# Editing a minibinder against Acinetobacter prophage PssSM-02

The starting design is an 83-residue minibinder that lays its first two helices against a protein from the Acinetobacter prophage PssSM-02.

Target sequence: MSQLRSTECEEFINDIDGGAFAKQLGYAVSKVASAAVDTQKVGEITIKLKFTKGVGHNNVTVEHKLISNAPMPKGKSVEEHGDKTPMYVNTHGDVSLFSKHTQQLFEEKA

Starting binder sequence: SREREERRRALKFFQFAMRMFEKKGINPEKMSLEEVERRFRLVAEWQIRTLREDFGIEVPFSADELVELMAEFFLEELEERRQ

This is the structural model for those sequences.
């Protein structure tokens, strides 16, 4: 039985949606944090990740949802973003956007 | 609409390709547009096949159709960096 290897978190976050999720998260943090300071009310960000097995070997579809609640003087502003990213589960369980075979794609051009 | 769906798929393929450039340390801004489009085509062809084979996802657009849009996204990104 193979020992699990932790997924490289920074790379994984950047792999979701090819980097678009990470950018949206950064914006959401700034918006929610600023709103909380301005209103002196609690803001909240929720990140949901669902993993669904693909049809091939060692494949998952990673579905993300980013839900932000930015407080306002009256009420709140709610945004929700989400999409699906096909990814690979490597031999030791770590998850990545590219398989070893995919990474060779650009190296064939020498 | 079909056009919106095609554009959305091309955006995802573009993002995938740009992430691959980043991981390989390749700067596509130093390439001709023709060379960037050639690599986009390799990505698009590969993605259509692997999405079907590995993930069971059918892409109802050709690589040729998607590469044109991927190139548009690339040029838009270059233009944004100038501003």
């Amino acid at each position: 039985m193979s020992q699990l290897r932790s997924t490289e978190c920074e790379e994984f976050i950047n792999d979701i949606d090819g980097g678009a999720f990470a950018k949206q998260l950064g914006y959401a943090v700034s918006k929610v944090a600023s709103a909380a300071v301005d209103t002196q009310k609690v803001g909240e960000i929720t990140i949901k990740l669902k993993f669904t097995k693909g049809v091939g070997h060692n494949n998952v579809t990673v579905e993300h949802k980013l839900i932000s609640n930015a407080p306002m003087p009256k009420g709140k502003s709610v945004e929700e973003h989400g999409d699906k990213t096909p990814m690979y589960v490597n031999t030791h369980g770590d998850v990545s956007l590219f398989s070893k075979h995919t990474q060779q794609l650009f190296e064939e051009k020498a | 609409s079909r056009e919106r769906e095609e554009r959305r798929r091309a955006l995802k393929f573009f993002q995938f390709a740009m992430r691959m450039f980043e991981k390989k340390g390749i700067n596509p801004e130093k390439m001709s547009l023709e060379e960037v489009e050639r690599r986009f085509r390799l990505v698009a062809e590969w993605q259509i096949r692997t999405l079907r084979e590995d993930f069971g996802i059918e892409v109802p657009f050709s690589a040729d159709e998607l590469v044109e849009l991927m190139a548009e996204f690339f040029l838009e990104e270059l233009e944004e960096r100038r501003q």

Along binder helix 1, R8, K12, R19 and K23 meet the acidic target residues D83, D17, D15 and E11, while binder F16 rests on target L97, F98 and T102. Side chains from both helices surround target F106. At the end of helix 2, binder D54 hydrogen-bonds to the target backbone at V55 and G56, and binder F55 lies against target N59, P86, M87 and Y88.

All structures and binding outcomes here are computed, with nothing measured at the bench. Each candidate edits the running best, initially the starting design, and edits carry forward only where stated.

## K12R

K12R weakens predicted binding. Binder K12 forms salt bridges with target D17 and D83, whereas the arginine variant cannot be placed reliably. Since the charge is unchanged, the site may prefer lysine's smaller tip.

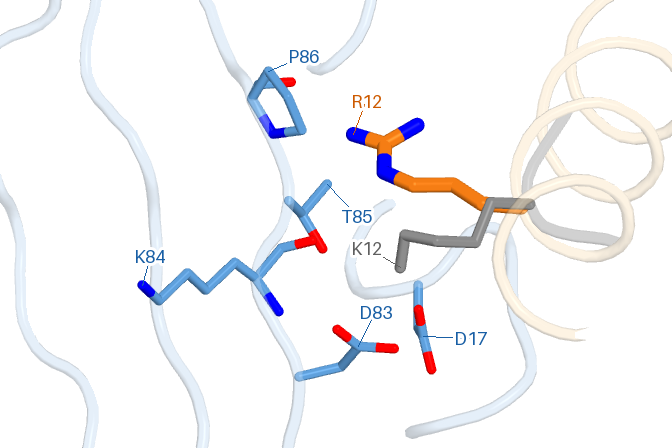
K12R laid onto the earlier pose near target D17 and D83, with the old side chain gray, the new one orange and target residues blue. The close-ups each come from a single predicted structure, whose polar contacts are dashed; the text follows the consensus of the predictions, so the two can differ.

## F16A+R39Y

Computed against the running best, F16A+R39Y is strongly negative for binding. Alanine removes the ring that covered target L97, F98 and T102, and tyrosine replaces an arginine lying against target F106. No dependable pose emerges, and this candidate alone cannot separate the edits.

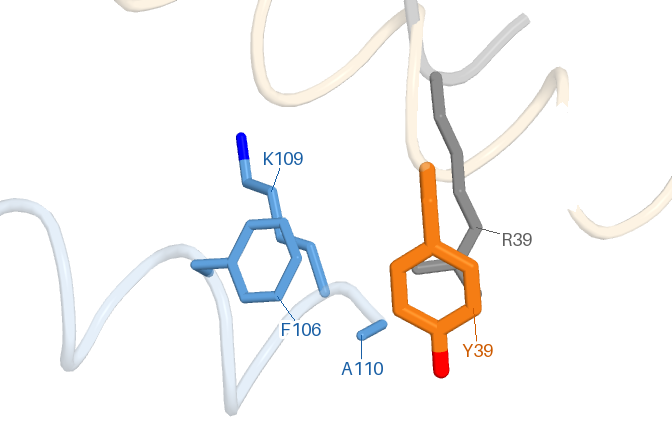
The R39Y edit of this pair, near target F106, K109 and A110.

## R39Y

Carrying R39Y alone, the binder is predicted to bind like the running best. Tyrosine leans on target F106 as arginine did, so the charge seems dispensable. This points to F16A as the likely source of the previous loss.

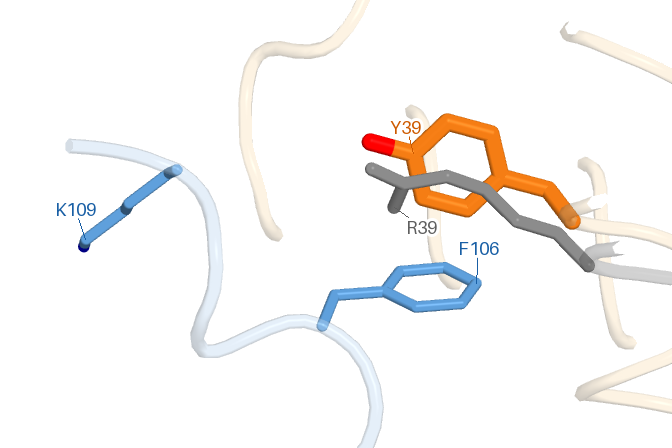
R39Y beside target F106 and K109.

## R19V+F55V

Benchmarked against the running best, R19V+F55V ranks lower for predicted binding. Binder R19 paired with target E11 and D15, and binder F55 covered the strand around target P86. Valine offers neither the charge nor the broad ring, but the variant's pose is uncertain and either edit could be responsible.

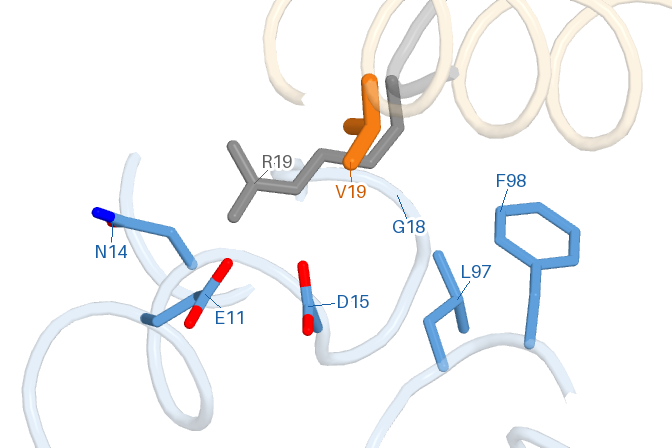
R19V among target E11, N14, D15, L97 and F98.

## D54Y

For D54Y, modelled binding is on par with the running best. Tyrosine trades a hydrogen bond to target Y88 for packing against it, and binder F16 shifts some contacts. The backbone bonds to target V55 and G56 survive, which may explain the tolerance: they need no particular side chain.

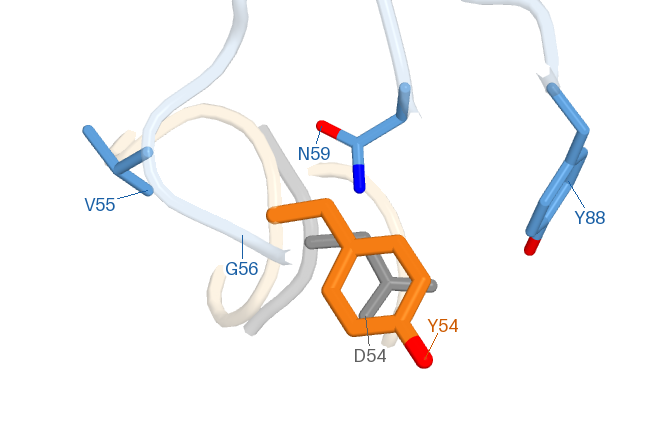
D54Y with target V55, G56, N59 and Y88.

## M20L+T50E

The predicted consequence of M20L+T50E is greatly strengthened binding. Binder T50 only grazed target Y88, while the longer glutamate hydrogen-bonds to target Y88, S99 and T102, whose hydroxyl groups suit a carboxylate. Leucine keeps methionine's contacts with target F98 and F106 but gives up T102 and L105.

The new polar network is a plausible source of the gain, though neither edit is tested alone. Both carry forward in the new running best.

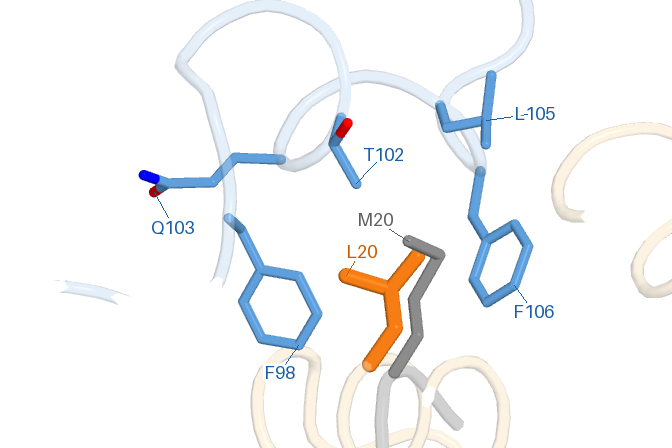
M20L near target F98, T102, L105 and F106.

## R19E+F55D

Set against the running best, R19E+F55D computes as strongly negative for binding. Binder R19 paired with target D15, which glutamate would tend to repel. Aspartate puts a charge where a ring covered target P86 and Y88. Both explanations are inferences, as the variant has no trustworthy pose.

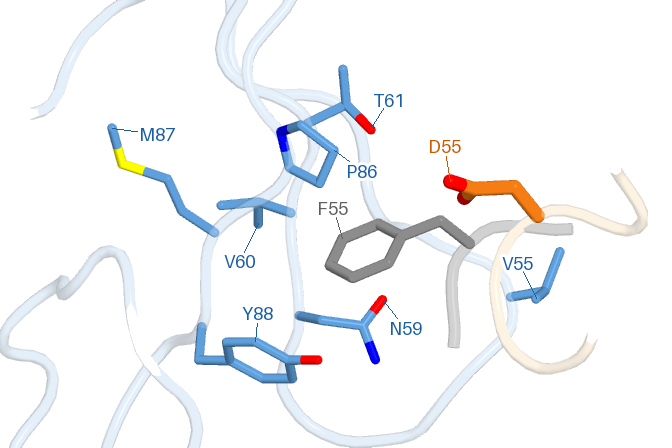
F55D laid onto the earlier pose, near target N59, P86, M87 and Y88.

## K12H+R19E

With K12H+R19E, the binder is expected to bind far worse than the running best. Histidine loses lysine's salt bridges to target D17 and D83. Glutamate sits near the like-charged target D15 and gives up arginine's packing on target N14, L97 and F98. Together they strip positive charge from a helix facing acids, which probably explains the drop.

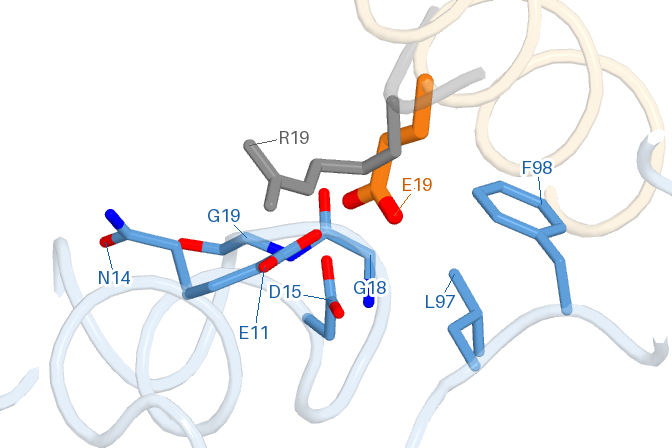
R19E near target E11, D15 and G18.

## K12Y+L42A

K12Y+L42A ranks below the running best for predicted binding. Tyrosine merely brushes target T85, P86 and L97, and the salt bridges to target D17 and D83 disappear. Binder position 42 hardly reaches target L105 before or after. Losing lysine is the more visible cause, although alanine could also loosen the binder's own packing.

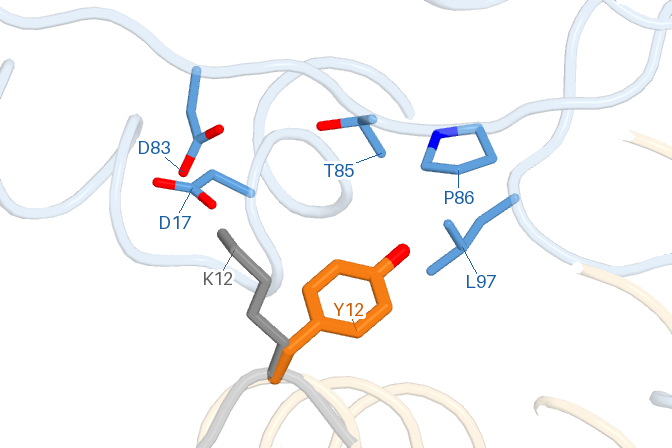
K12Y with target D17, D83, T85, P86 and L97.

## F16R+L20F

The modelled binding of F16R+L20F is much weaker than that of the running best. Arginine still touches target L97 and F98 and adds hydrogen bonds to the target backbone at P86 and L97, but it brings a charge onto a greasy patch. Phenylalanine keeps leucine's partners, target F98 and F106, while neighbouring binder F21 loses target F106. Charge burial, crowding or both may outweigh the added bonds.

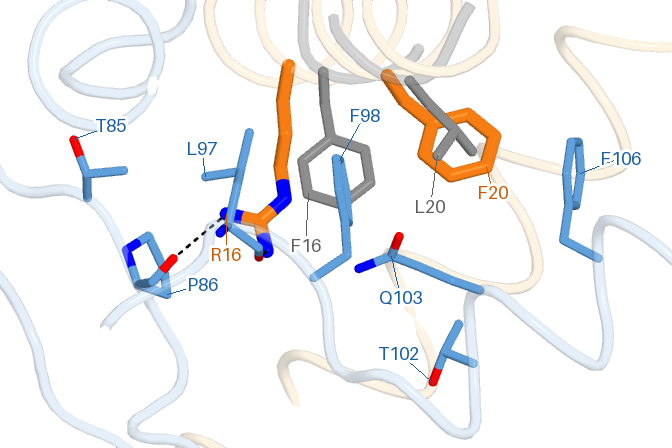
F16R and L20F against target P86, L97, F98 and F106.

## R38E

R38E leaves predicted binding about unchanged. In the running best, binder R38 forms a salt bridge with target E108, whereas glutamate finds no lasting partner. That bridge, near the end of the target chain, seems to contribute little.

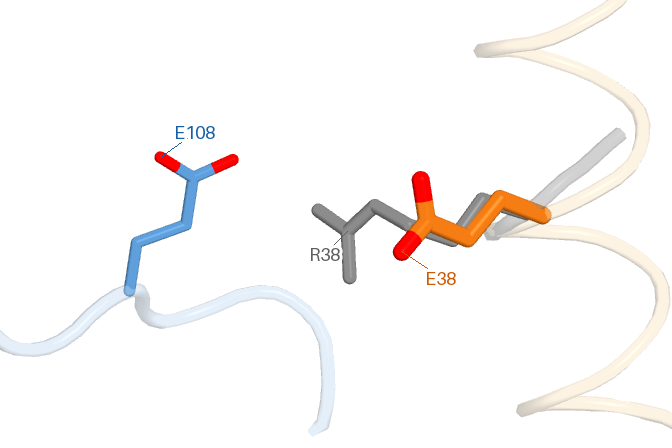
R38E beside target E108.

## D54Q+G56A

Computed against the running best, D54Q+G56A is negative for binding. Glutamine keeps the backbone bonds to target V55 and G56 but loses target Y88. Alanine, replacing the binder's own G56, presses more closely on target V55. Elsewhere, binder E50 loses its bonds to target S99 and T102.

Since D54Y was tolerated earlier, the loop may need glycine's flexibility, but the pair leaves this unresolved.

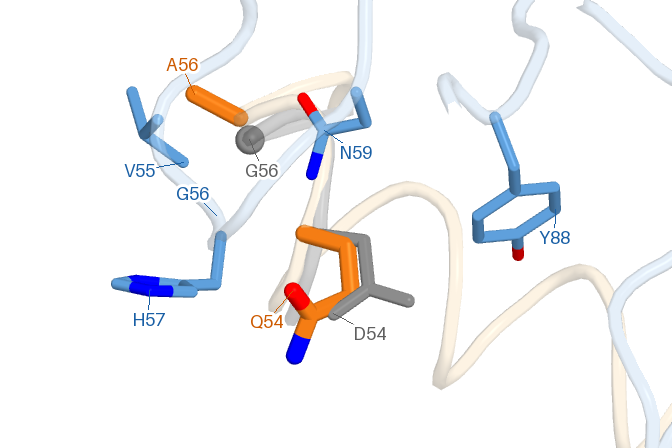
Binder edits D54Q and G56A near target V55, G56, N59 and Y88.

## F16S

Carrying F16S, the binder is predicted to bind far worse than the running best. Serine retains contact with target F98 but loses L97 and T102. This single edit suggests that the patch needs nonpolar bulk, in agreement with the earlier alanine candidate.

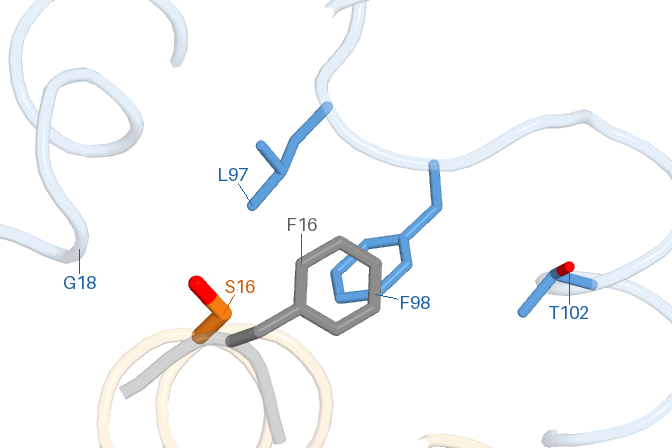
F16S near target L97, F98 and T102.

## E50P

Benchmarked against the running best, E50P ranks far lower for computed binding. Contact with target P86 replaces the hydrogen bonds to target Y88, S99 and T102, and the binder shifts its pose. Proline also lacks the backbone NH that a helix relies on, so the loss may reflect distortion as well as missing bonds.

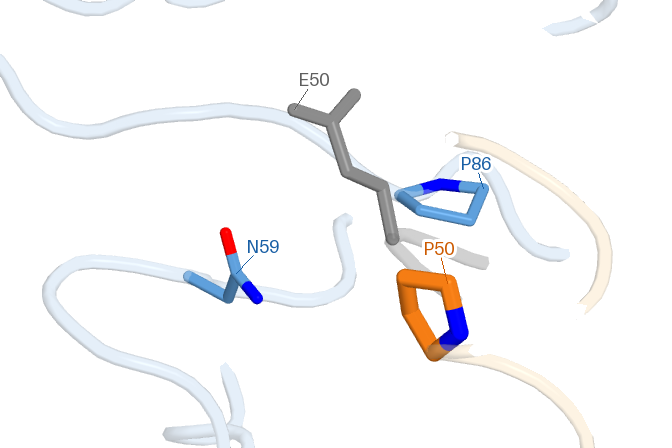
E50P near target N59 and P86, with the old binder laid onto the new pose.

## F16I

For F16I, predicted binding is weaker than that of the running best. Like serine, isoleucine keeps target F98 and loses L97 and T102, yet the penalty is smaller. Hydrophobicity appears to help, though a branched chain cannot span the patch as the ring does.

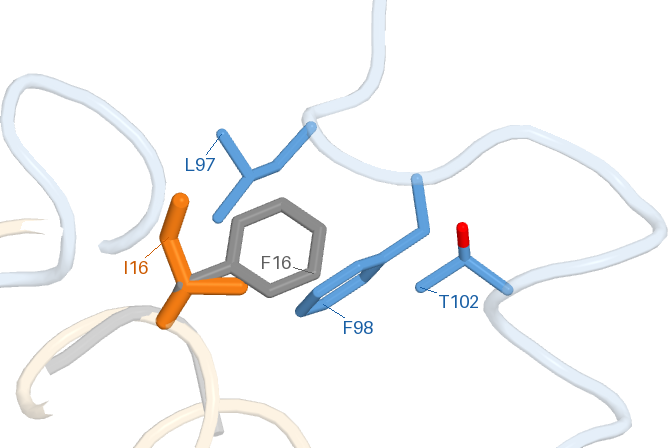
F16I against target L97, F98 and T102.

## Q15R+E50Q

The predicted consequence of Q15R+E50Q is preserved binding. Arginine keeps contact with target G18, reaches target A20 and adds a salt bridge to target D17. Glutamine at binder position 50 holds target Y88 but releases S99 and T102. Either a gain offsets a loss or both edits matter little.

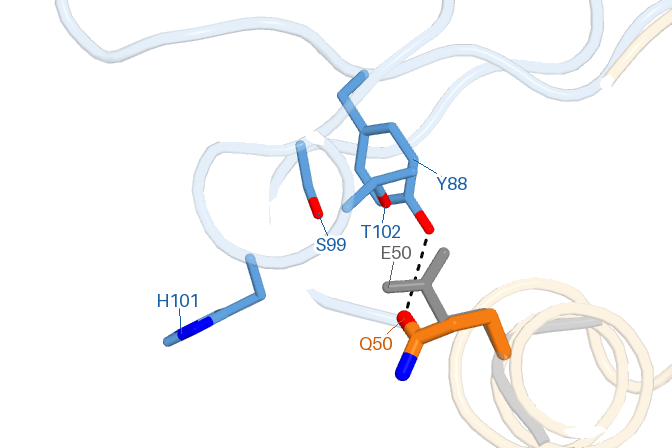
E50Q with target Y88, S99 and T102.

## I57Y

Compared with the running best, I57Y computes as flat for binding. Neither side chain makes persistent contact with the target from this binder loop, which fits the lack of effect.

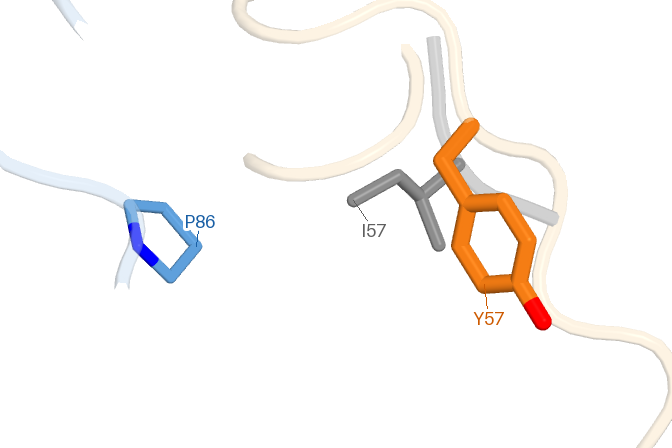
I57Y with target P86.

## R19K

With R19K, the binder is expected to bind like the running best. Lysine preserves the salt bridge to target D15 and contact with target L97, loses target F98, and hydrogen-bonds to the backbone of target N14. Unlike binder position 12, this site seems to accept either long, positive side chain.

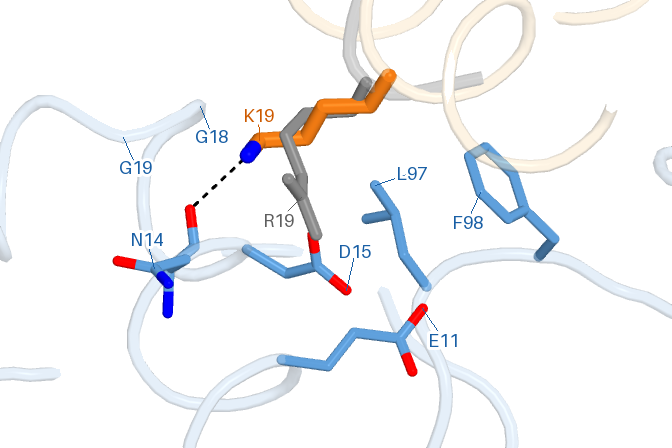
R19K among target N14, D15, G18 and L97.

## W46D

Against the running best, W46D ranks higher for predicted binding, and the edit carries forward. Tryptophan lay against target H101, T102 and L105, with a hydrogen bond to T102. Aspartate keeps that bond and the L105 contact and adds a hydrogen bond to target H101, which binder R49 now also engages. A small acceptor apparently serves this polar spot better than a large ring.

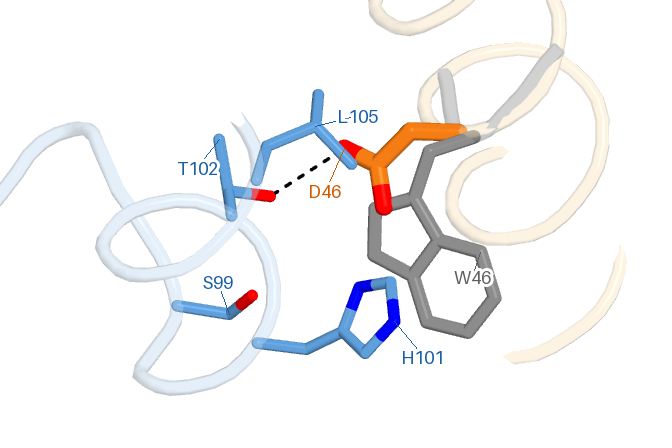
W46D near target H101, T102 and L105.

## The final design: M20L+W46D+T50E

The best design overall carries M20L+W46D+T50E. It ranks far above the start for predicted binding, with a confidently modelled interface.

Final binder sequence: SREREERRRALKFFQFAMRLFEKKGINPEKMSLEEVERRFRLVAEDQIRELREDFGIEVPFSADELVELMAEFFLEELEERRQ

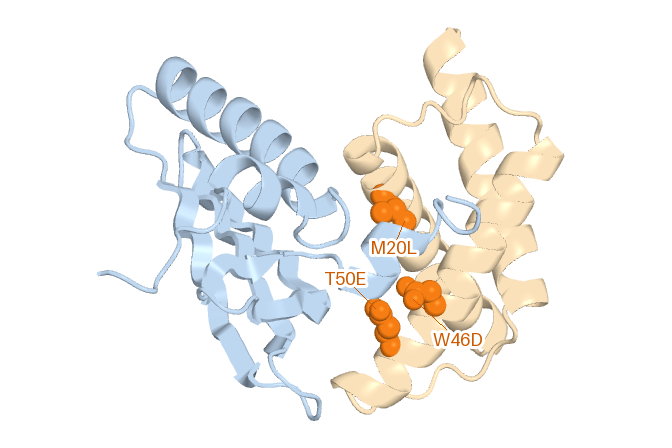
The final complex, with the target pale blue, the binder pale orange and the side chains that differ from the start as orange spheres.

## What this target wants from a binder

On helix 1, the predictions favor phenylalanine at binder position 16, covering target L97 and F98, flanked by positive charge: lysine at 12 for target D17 and D83, and arginine or lysine at 19 for target D15. Binder L20 and F21 supply nonpolar contact around target F106.

On helix 2, they favor hydrogen-bonding side chains: aspartate at binder position 46 for target H101 and T102, and glutamate at 50 for target Y88, S99 and T102, with glutamine tolerated alongside Q15R. The ring of binder F55 and the glycine after it look worth keeping, although both are edited only in pairs. Binder positions 38, 39, 54 and 57 each tolerate the single edit tried.

The predictions argue against small, branched or charged replacements at binder position 16, an acid at 19, replacing the lysine at 12, and proline at 50.